The target was the autotransporter outer membrane beta-barrel domain-containing protein of Yersinia frederiksenii.

Target sequence: TTVNGGTLKAGADNVFSASSDYITQAGGSLDLDGYHQTLQSLNNGGAVNFGGIGGNTLTITGDYTGNNGLLNINSVLEDDGSVTDKLIIAGNTAGNTFVQVNNLGGSGAQTLNGIELITVGGVSEGEFTQQGRIAAGAYDYYLQRGAGSNAANWYLSNAIPTETPEVPGEPSPPRVERPEASGYSANLAAANNLFV

Starting nanobody, numbered sequentially along the chain: QVQLVESGGGLVQAGGSLRLSCAASGYTFSIGMFGWYRQAPGKERELVAGILIDLGVTYYADSVKGRFTISRDNAKNTVYLQMNSLKPEDTAVYYCAAIDFELGGAIYWGQGTQVTVSS

This is the structural model for those sequences.
Amino acid sequence: TTVNGGTLKAGADNVFSASSDYITQAGGSLDLDGYHQTLQSLNNGGAVNFGGIGGNTLTITGDYTGNNGLLNINSVLEDDGSVTDKLIIAGNTAGNTFVQVNNLGGSGAQTLNGIELITVGGVSEGEFTQQGRIAAGAYDYYLQRGAGSNAANWYLSNAIPTETPEVPGEPSPPRVERPEASGYSANLAAANNLFV
Amino acid sequence: QVQLVESGGGLVQAGGSLRLSCAASGYTFSIGMFGWYRQAPGKERELVAGILIDLGVTYYADSVKGRFTISRDNAKNTVYLQMNSLKPEDTAVYYCAAIDFELGGAIYWGQGTQVTVSS
Repeated sequence: TTVNGGTLKAGADNVFSASSDYITQAGGSLDLDGYHQTLQSLNNGGAVNFGGIGGNTLTITGDYTGNNGLLNINSVLEDDGSVTDKLIIAGNTAGNTFVQVNNLGGSGAQTLNGIELITVGGVSEGEFTQQGRIAAGAYDYYLQRGAGSNAANWYLSNAIPTETPEVPGEPSPPRVERPEASGYSANLAAANNLFV
Repeated sequence: QVQLVESGGGLVQAGGSLRLSCAASGYTFSIGMFGWYRQAPGKERELVAGILIDLGVTYYADSVKGRFTISRDNAKNTVYLQMNSLKPEDTAVYYCAAIDFELGGAIYWGQGTQVTVSS
């Protein structure tokens, strides 16, 4: 199935074909609309939009290839246990994907190991590049690979990685705080005025 | 605790057949996948075949389509990989895996079984 300039939209869980290969091209999008879906493979040169209120999964039983497409993820940004959309890939990854994360009302909190967004079972050569700032409250989050045995997977983290081993009972590493946190309320008020 | 134990590997001549078995226990998820992965010397581990736990839909890598068949015996809690028309490039350590789609794609690995295909 190829989406060249329009939108293929889910109307329920698992209505896309788990035995079919999917391709999005520039101007085309795959809209999950807040439902869980399983595909055989995905080549993303357009957009993949999770939609909904977060907490939904897109599962690829085979390979995922990024052709500089966009992945729009919704999260309620908090600590490691944040409700978030997730991409699960049983096979290999290749290419590059731009990842935009939309905060759906999370207040922000310190992460320790990070919020798991993307898991990869096979060869993890694909890159997932953060698009834009990801912020909630006073916290900036960064998309990065995991450590050690989790290096194939991708996480949102607001902890600055250190070389110091974790010691039980010790404080977490320093966080990178959002420089515009003091201006956030003003931007929200302006948006509400336009909407009303 | 999820446990996966592979068996059935060995040495076989090109064109021959082998059947791998994976005894699975301790998993509690109902939405997920059992998969067979392989790792040849000097290469990274790759997915070969998969079977969805609830729907039974199968996946095969192009390199094995028509030659390999994944199946599952629910009564024995066992996943099989029937490998026919084997080629020297199929030589690898084969790993059984269980993937929990309900918990963000957590993957549980077996210890592996060696398959060697002589020319």

All structures and outcomes described here were predicted by computation, and none was measured in the laboratory.

The first design carried L52T in CDR2 of the binder, and predicted binding was essentially unchanged. The leucine had only grazed target A18 and T61. The threonine still brushed T61, while binder V57 settled against target S19. A smaller, polar side chain was apparently tolerated at this lightly engaged position, but it offered no advantage, and the starting sequence remained the working design.

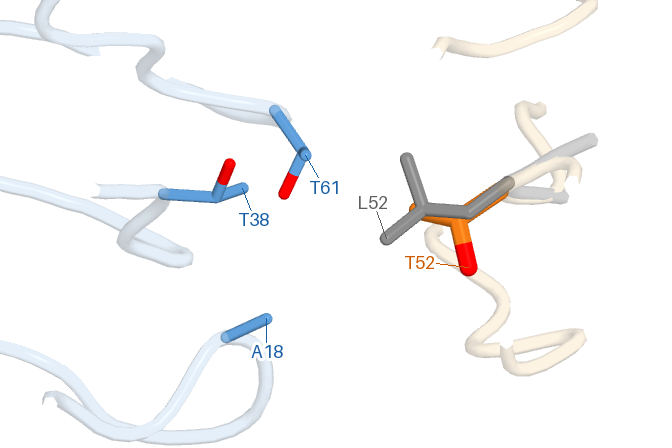
L52T beside target A18, T38 and T61, with the old side chain in gray, the new one in orange and target residues in blue. Only one of the repeated predictions is pictured each time, with dashes for its possible hydrogen bonds; only those that persist from model to model count as bonds in the text.

The CDR3 pair I99V/F101L weakened predicted binding and was not kept. Binder I99 had rested on target A90, and F101 on target T59, whereas the variant could not be placed reliably on the target. Both mutations shrank a hydrophobic side chain, so lost packing was a plausible cause, although their effects could not be separated.

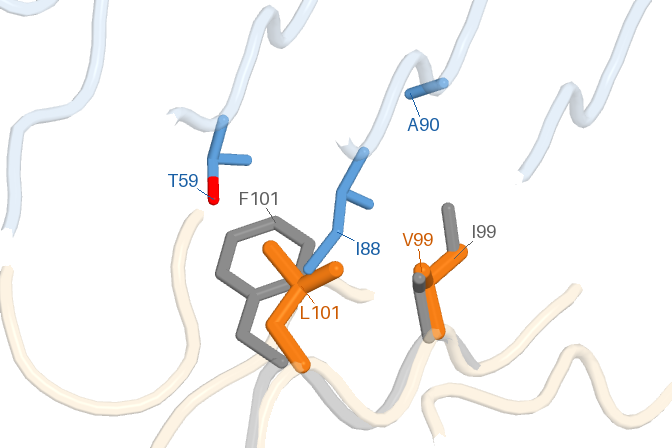
I99V/F101L overlaid on the earlier pose, with target T59, I88 and A90.

For Y59L/I107T, the predicted effect was negative. In the working design, Y59 of CDR2 lay against target G62, and I107 of CDR3 skimmed target V120 and G121. No dependable binding mode emerged for the variant, which was discarded. Loss of the aromatic ring, added polarity at position 107, or both may have contributed.

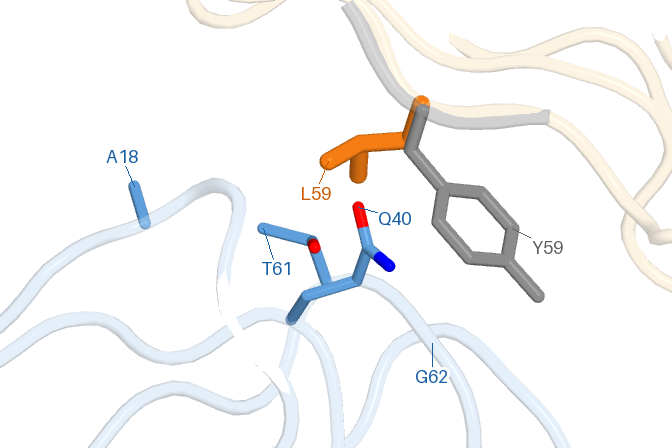
Y59L superimposed on the earlier pose, near target A18, Q40, T61 and G62.

L52R/V57L, both in CDR2, was expected to reduce affinity and was set aside. The original residues had made only marginal contact, L52 with target A18 and T61 and V57 with target S19. A long, charged arginine or a larger leucine may have fitted poorly there, but the modelled complex was too uncertain to show this.

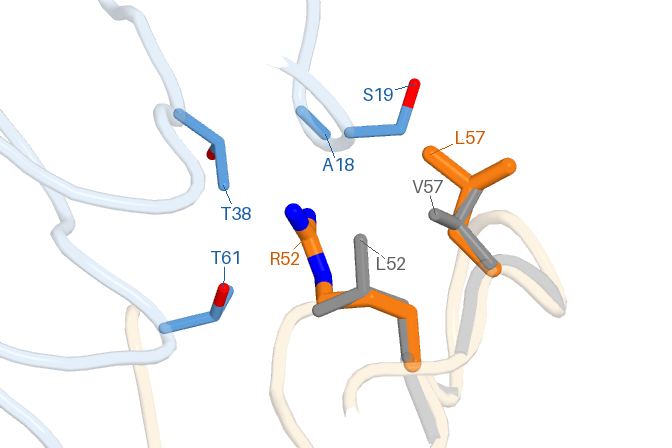
L52R/V57L laid onto the earlier pose, with target A18, S19, T38 and T61.

With V57T alone, predicted binding was weaker, so valine was retained. Threonine is close to valine in shape but replaces a methyl group with a hydroxyl, which suggested that polarity was unwelcome at this position. The contacts explained little, since V57 had scarcely reached target S19 and the variant had no well-defined placement.

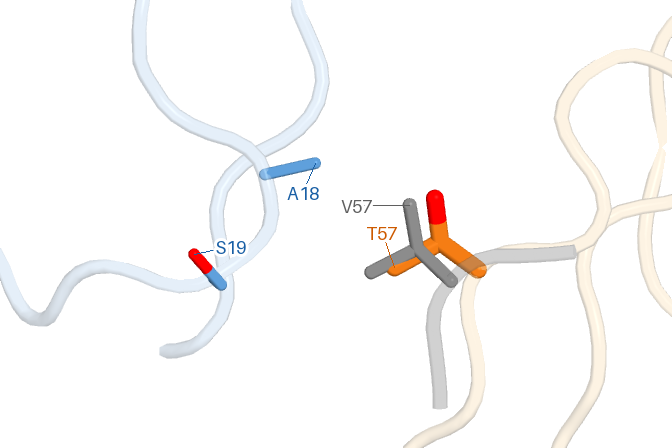
V57T next to target A18 and S19.

I99K/I107R was predicted to be harmful and was dropped. It put positive charges into CDR3 where isoleucines had lain on target A90 and close to target V120 and G121. These nonpolar residues offer little compensation for stripping water from a charged group. That explanation remained an inference, because the variant's position on the target was unresolved.

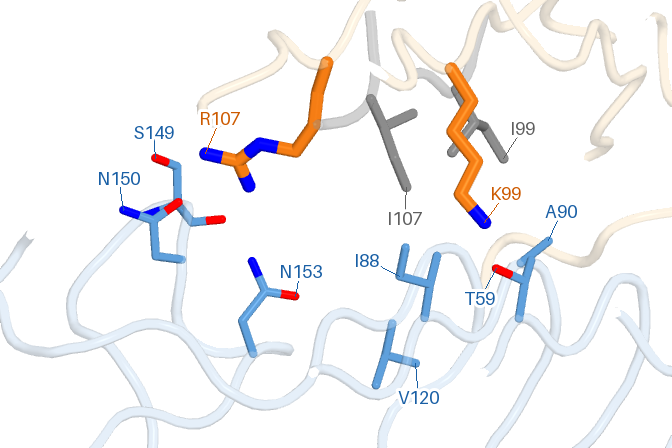
I99K/I107R overlaid on the earlier pose, with target residues including T59, I88, A90 and V120.

The CDR2 mutations L52F/Y59F had a negative predicted effect and were not adopted. One enlarged a side chain at the fringe of target A18 and T61, and the other removed the hydroxyl from the ring lying on target G62. Without a trustworthy model of the complex, crowding at position 52 could not be distinguished from a need for tyrosine at position 59.

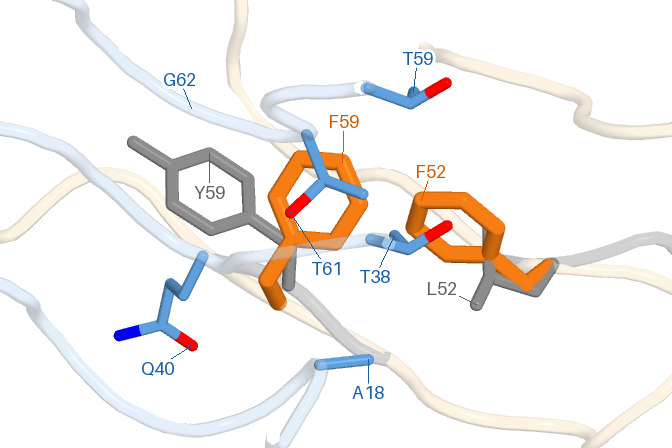
L52F/Y59F placed on the earlier pose, with target residues including A18, T38, T61 and G62.

The single mutation I107V was expected to reduce affinity, and isoleucine stayed. Although only one carbon was removed from this CDR3 side chain, the binder could no longer be positioned with confidence. The glancing contacts of I107 with target V120 and G121 did not readily account for such sensitivity.

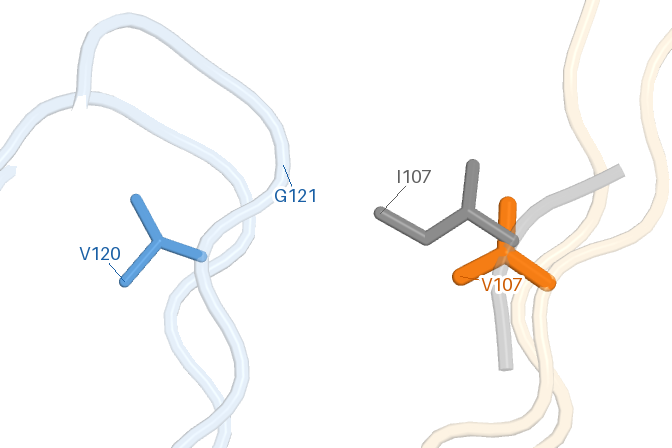
I107V alongside target V120 and G121.

Predicted binding was weaker with V57Q/G104Y, which left the starting sequence as the working design. Binder V57 had been just within reach of target S19, as had G104 in CDR3 of target K86, and the variant's binding mode was uncertain. A polar residue at position 57 may have been unfavorable, as with V57T, but the bulky tyrosine could equally have disturbed CDR3.

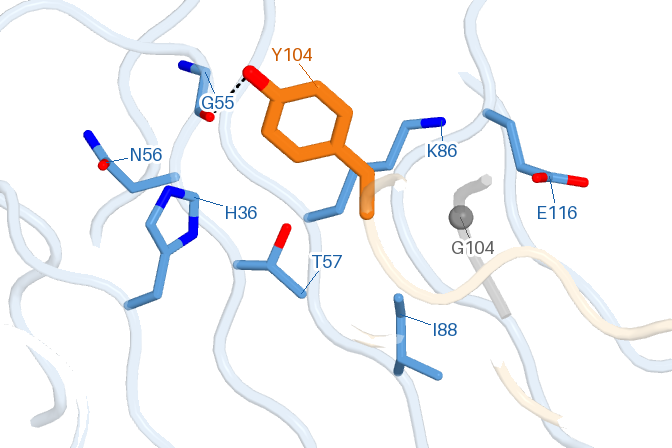
G104Y among target residues including T57, K86, I88 and E116.

M33L/G104D was expected to enhance affinity and became the working design. In CDR1, M33 had packed against target T61 and A90, whereas leucine only brushed A90. At position 104, a faint contact with target K86 became a backbone hydrogen bond. Elsewhere, binder L52 gained packing on target T38 and binder I99 on target I88, and binder G105 formed a backbone hydrogen bond to target T119. CDR3 thus seemed to sit more closely along the target strands, though neither mutation could be credited alone.

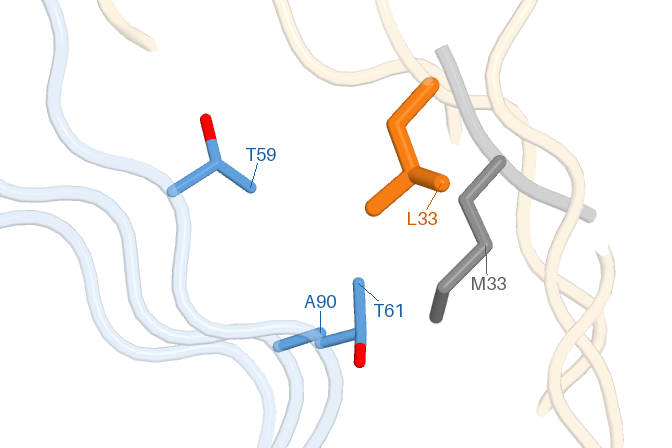
M33L with target T59, T61 and A90.

With I99F, predicted binding was much stronger, and the mutation was carried forward. Isoleucine had contacted target I88 and A90. Phenylalanine kept these partners and extended to target T119 and G121, while the binder shifted its pose. The broad ring probably suited this patch because the small alanine and glycine left an open surface beside I88, which a flat hydrophobic group could cover from one strand to the next.

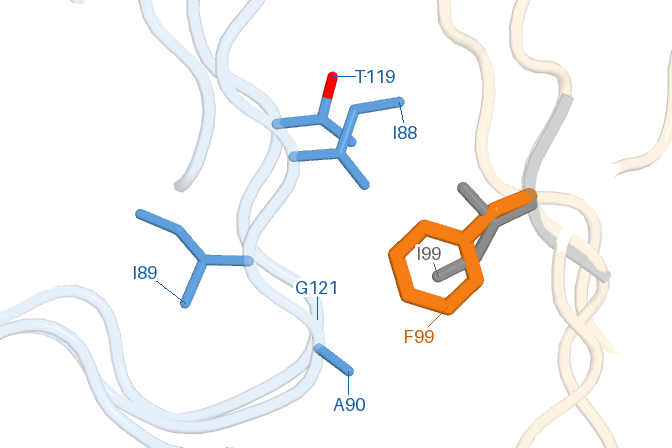
I99F with target I88, I89, A90, T119 and G121, the old binder laid onto the new pose.

E102G/L103R, further along CDR3, was predicted to be helpful and entered the working design. Position 102 stayed in slight contact with target K86, and position 103 kept a backbone hydrogen bond to that residue. Where leucine had leaned on target G81, arginine formed a hydrogen bond to the G81 backbone. A long hydrogen-bond donor is well suited to exposed loop backbone, although the flexibility of glycine or the removal of the glutamate may also have mattered.

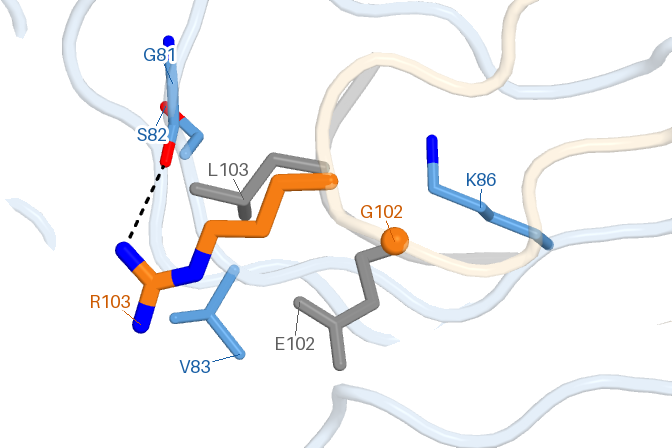
E102G/L103R near target G81, S82, V83 and K86.

The predicted effect of I53V/F99I was strongly negative, and the pair was rejected. Position 53 in CDR2 had no persistent target contact with either side chain. Isoleucine at position 99 held on to target A90 but lost I88, T119 and G121. The binder moved, separating its L47 from target G91 and its L52 from target T38 and T61. New contacts from binder F101, G102 and I107 to target T59, T57 and I88, respectively, did not appear to compensate. Loss of the ring was the likelier cause, though this design did not isolate it.

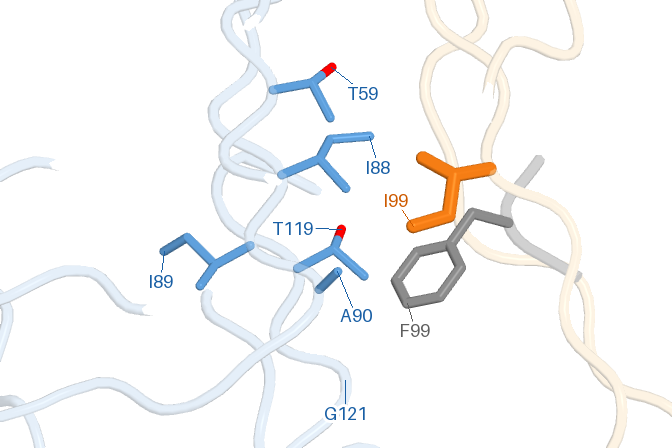
F99I with target T59, I88, I89, A90, T119 and G121.

L55G/D104E was predicted to be harmless but brought no gain, so the working design stood. Glycine removed the packing of CDR2 residue L55 on target N14, while glutamate, like aspartate before it, only skirted target E116. The N14 contact therefore seemed dispensable, unless the two mutations had offset each other.

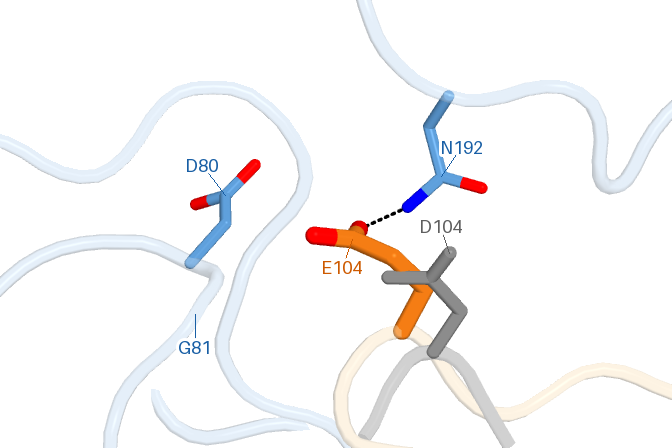
D104E with target D80, G81 and N192.

On its own, D104E left predicted binding about the same and was not taken up. Both acidic side chains lay at the margin of target E116, so their length appeared to matter little. The result also made it less likely that D104E had masked a cost of L55G in the preceding design.

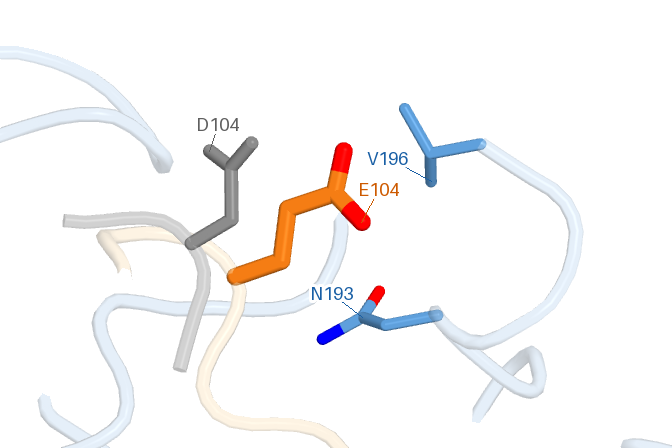
D104E with target N193 and V196.

The single reversion F99I was expected to reduce affinity greatly, and phenylalanine was retained. Isoleucine still packed against target I88 and A90 but fell short of T119 and G121. Binder L55, V57 and Y59 also lost their respective contacts with target N14, A18 and Q40. Binder L33 and Y37 gained packing on target T61 and A90, while binder E44 came near the like charge of target E125. This design isolated the importance of F99 and suggested that the ring also helped to keep CDR2 seated.

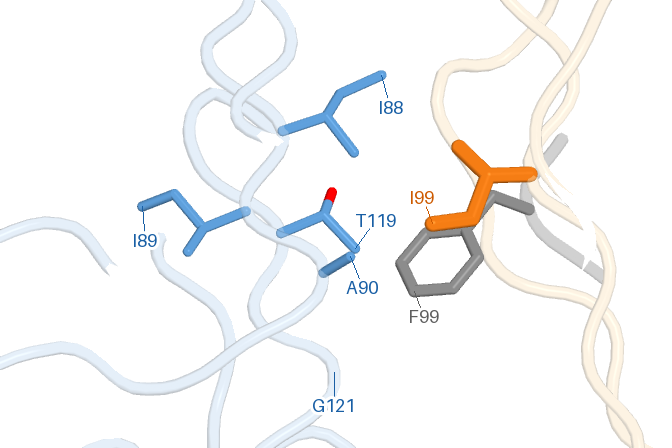
F99I against target I88, I89, A90, T119 and G121.

D104P/G105R gave weaker predicted binding and was discarded. In CDR3, D104 had lightly touched target E116, and G105 both E116 and T119, but neither replacement maintained a contact with the target. Proline restricts the backbone, and arginine lacks the conformational freedom of glycine, so an altered loop shape may have been responsible.

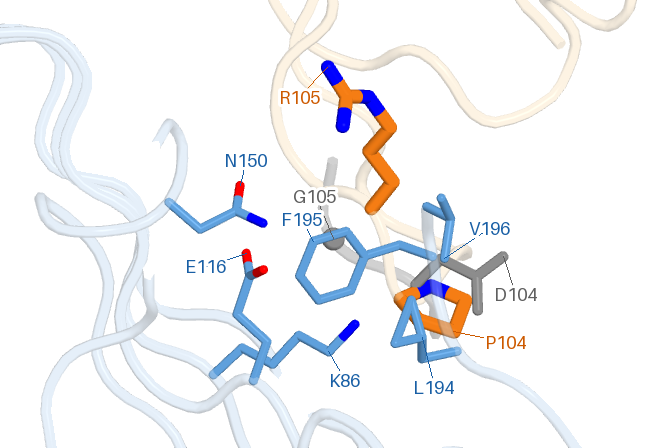
D104P/G105R with target residues including K86, E116 and N150.

F34Y in CDR1 had a neutral predicted effect and was not kept. Neither phenylalanine nor tyrosine engaged the target consistently, so the added hydroxyl presumably had no partner across the interface.

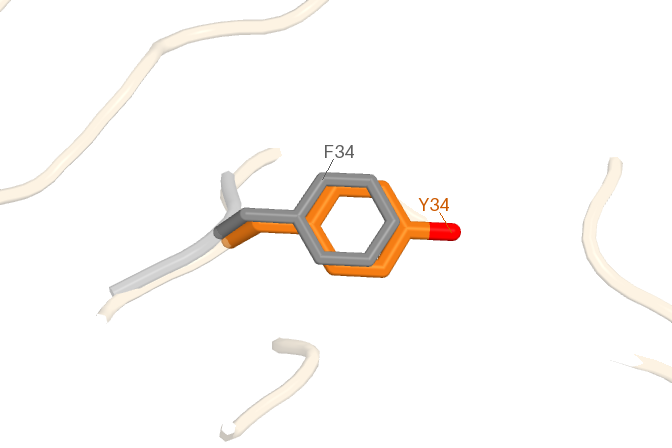
F34Y, with no target residue near enough to be drawn.

The best design overall was M33L/I99F/E102G/L103R/G104D, which had a confidently modelled interface and much stronger predicted binding than the starting nanobody.

Its sequence was: QVQLVESGGGLVQAGGSLRLSCAASGYTFSIGLFGWYRQAPGKERELVAGILIDLGVTYYADSVKGRFTISRDNAKNTVYLQMNSLKPEDTAVYYCAAFDFGRDGAIYWGQGTQVTVSS

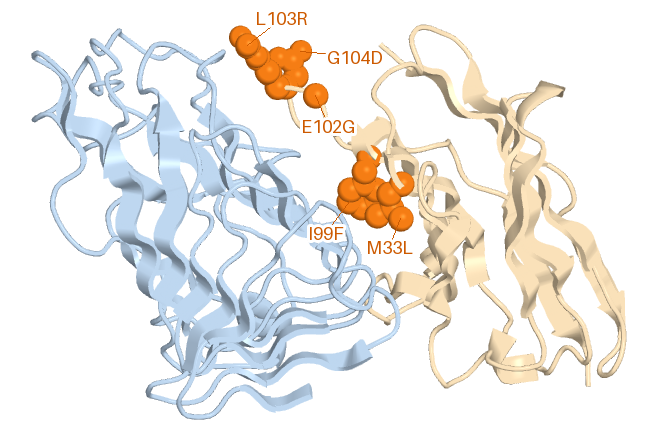
The whole final complex, with the target in pale blue, the binder in pale orange and side chains that differ from the start as orange spheres.

Taken together, the predictions favored a binder that covered the target surface formed by I88, A90, T119 and G121 with hydrophobic side chains. The clearest preference was for phenylalanine at binder position 99, flanked by F101 on target I88 and I107 on target T119. Framework residues, which were never varied, surrounded this center: binder Y37 and R45 hydrogen-bonded to the backbone of target A90 and G121, respectively, L47 lay on target A90 and G91, and E44 on target V123. In CDR2, the favored arrangement had tyrosine at position 59 against target Q40, T61 and G62, and valine at position 57 against target A18. The predictions also favored arginine at position 103, bonding to target G81 and K86, together with glycine at 102, and aspartate at 104 together with leucine at 33, although each gain was established only for the pair.

There appeared to be latitude for threonine at binder position 52, glycine at 55, glutamate at 104 and tyrosine at 34. The predictions argued directly against replacing the ring at position 99 with isoleucine, shortening I107 to valine, or placing threonine at position 57. On the less specific evidence of paired mutations, they also disfavored positive charges at positions 99 and 107, bulkier residues at 52, replacement of Y59 or F101, and proline at 104 with arginine at 105.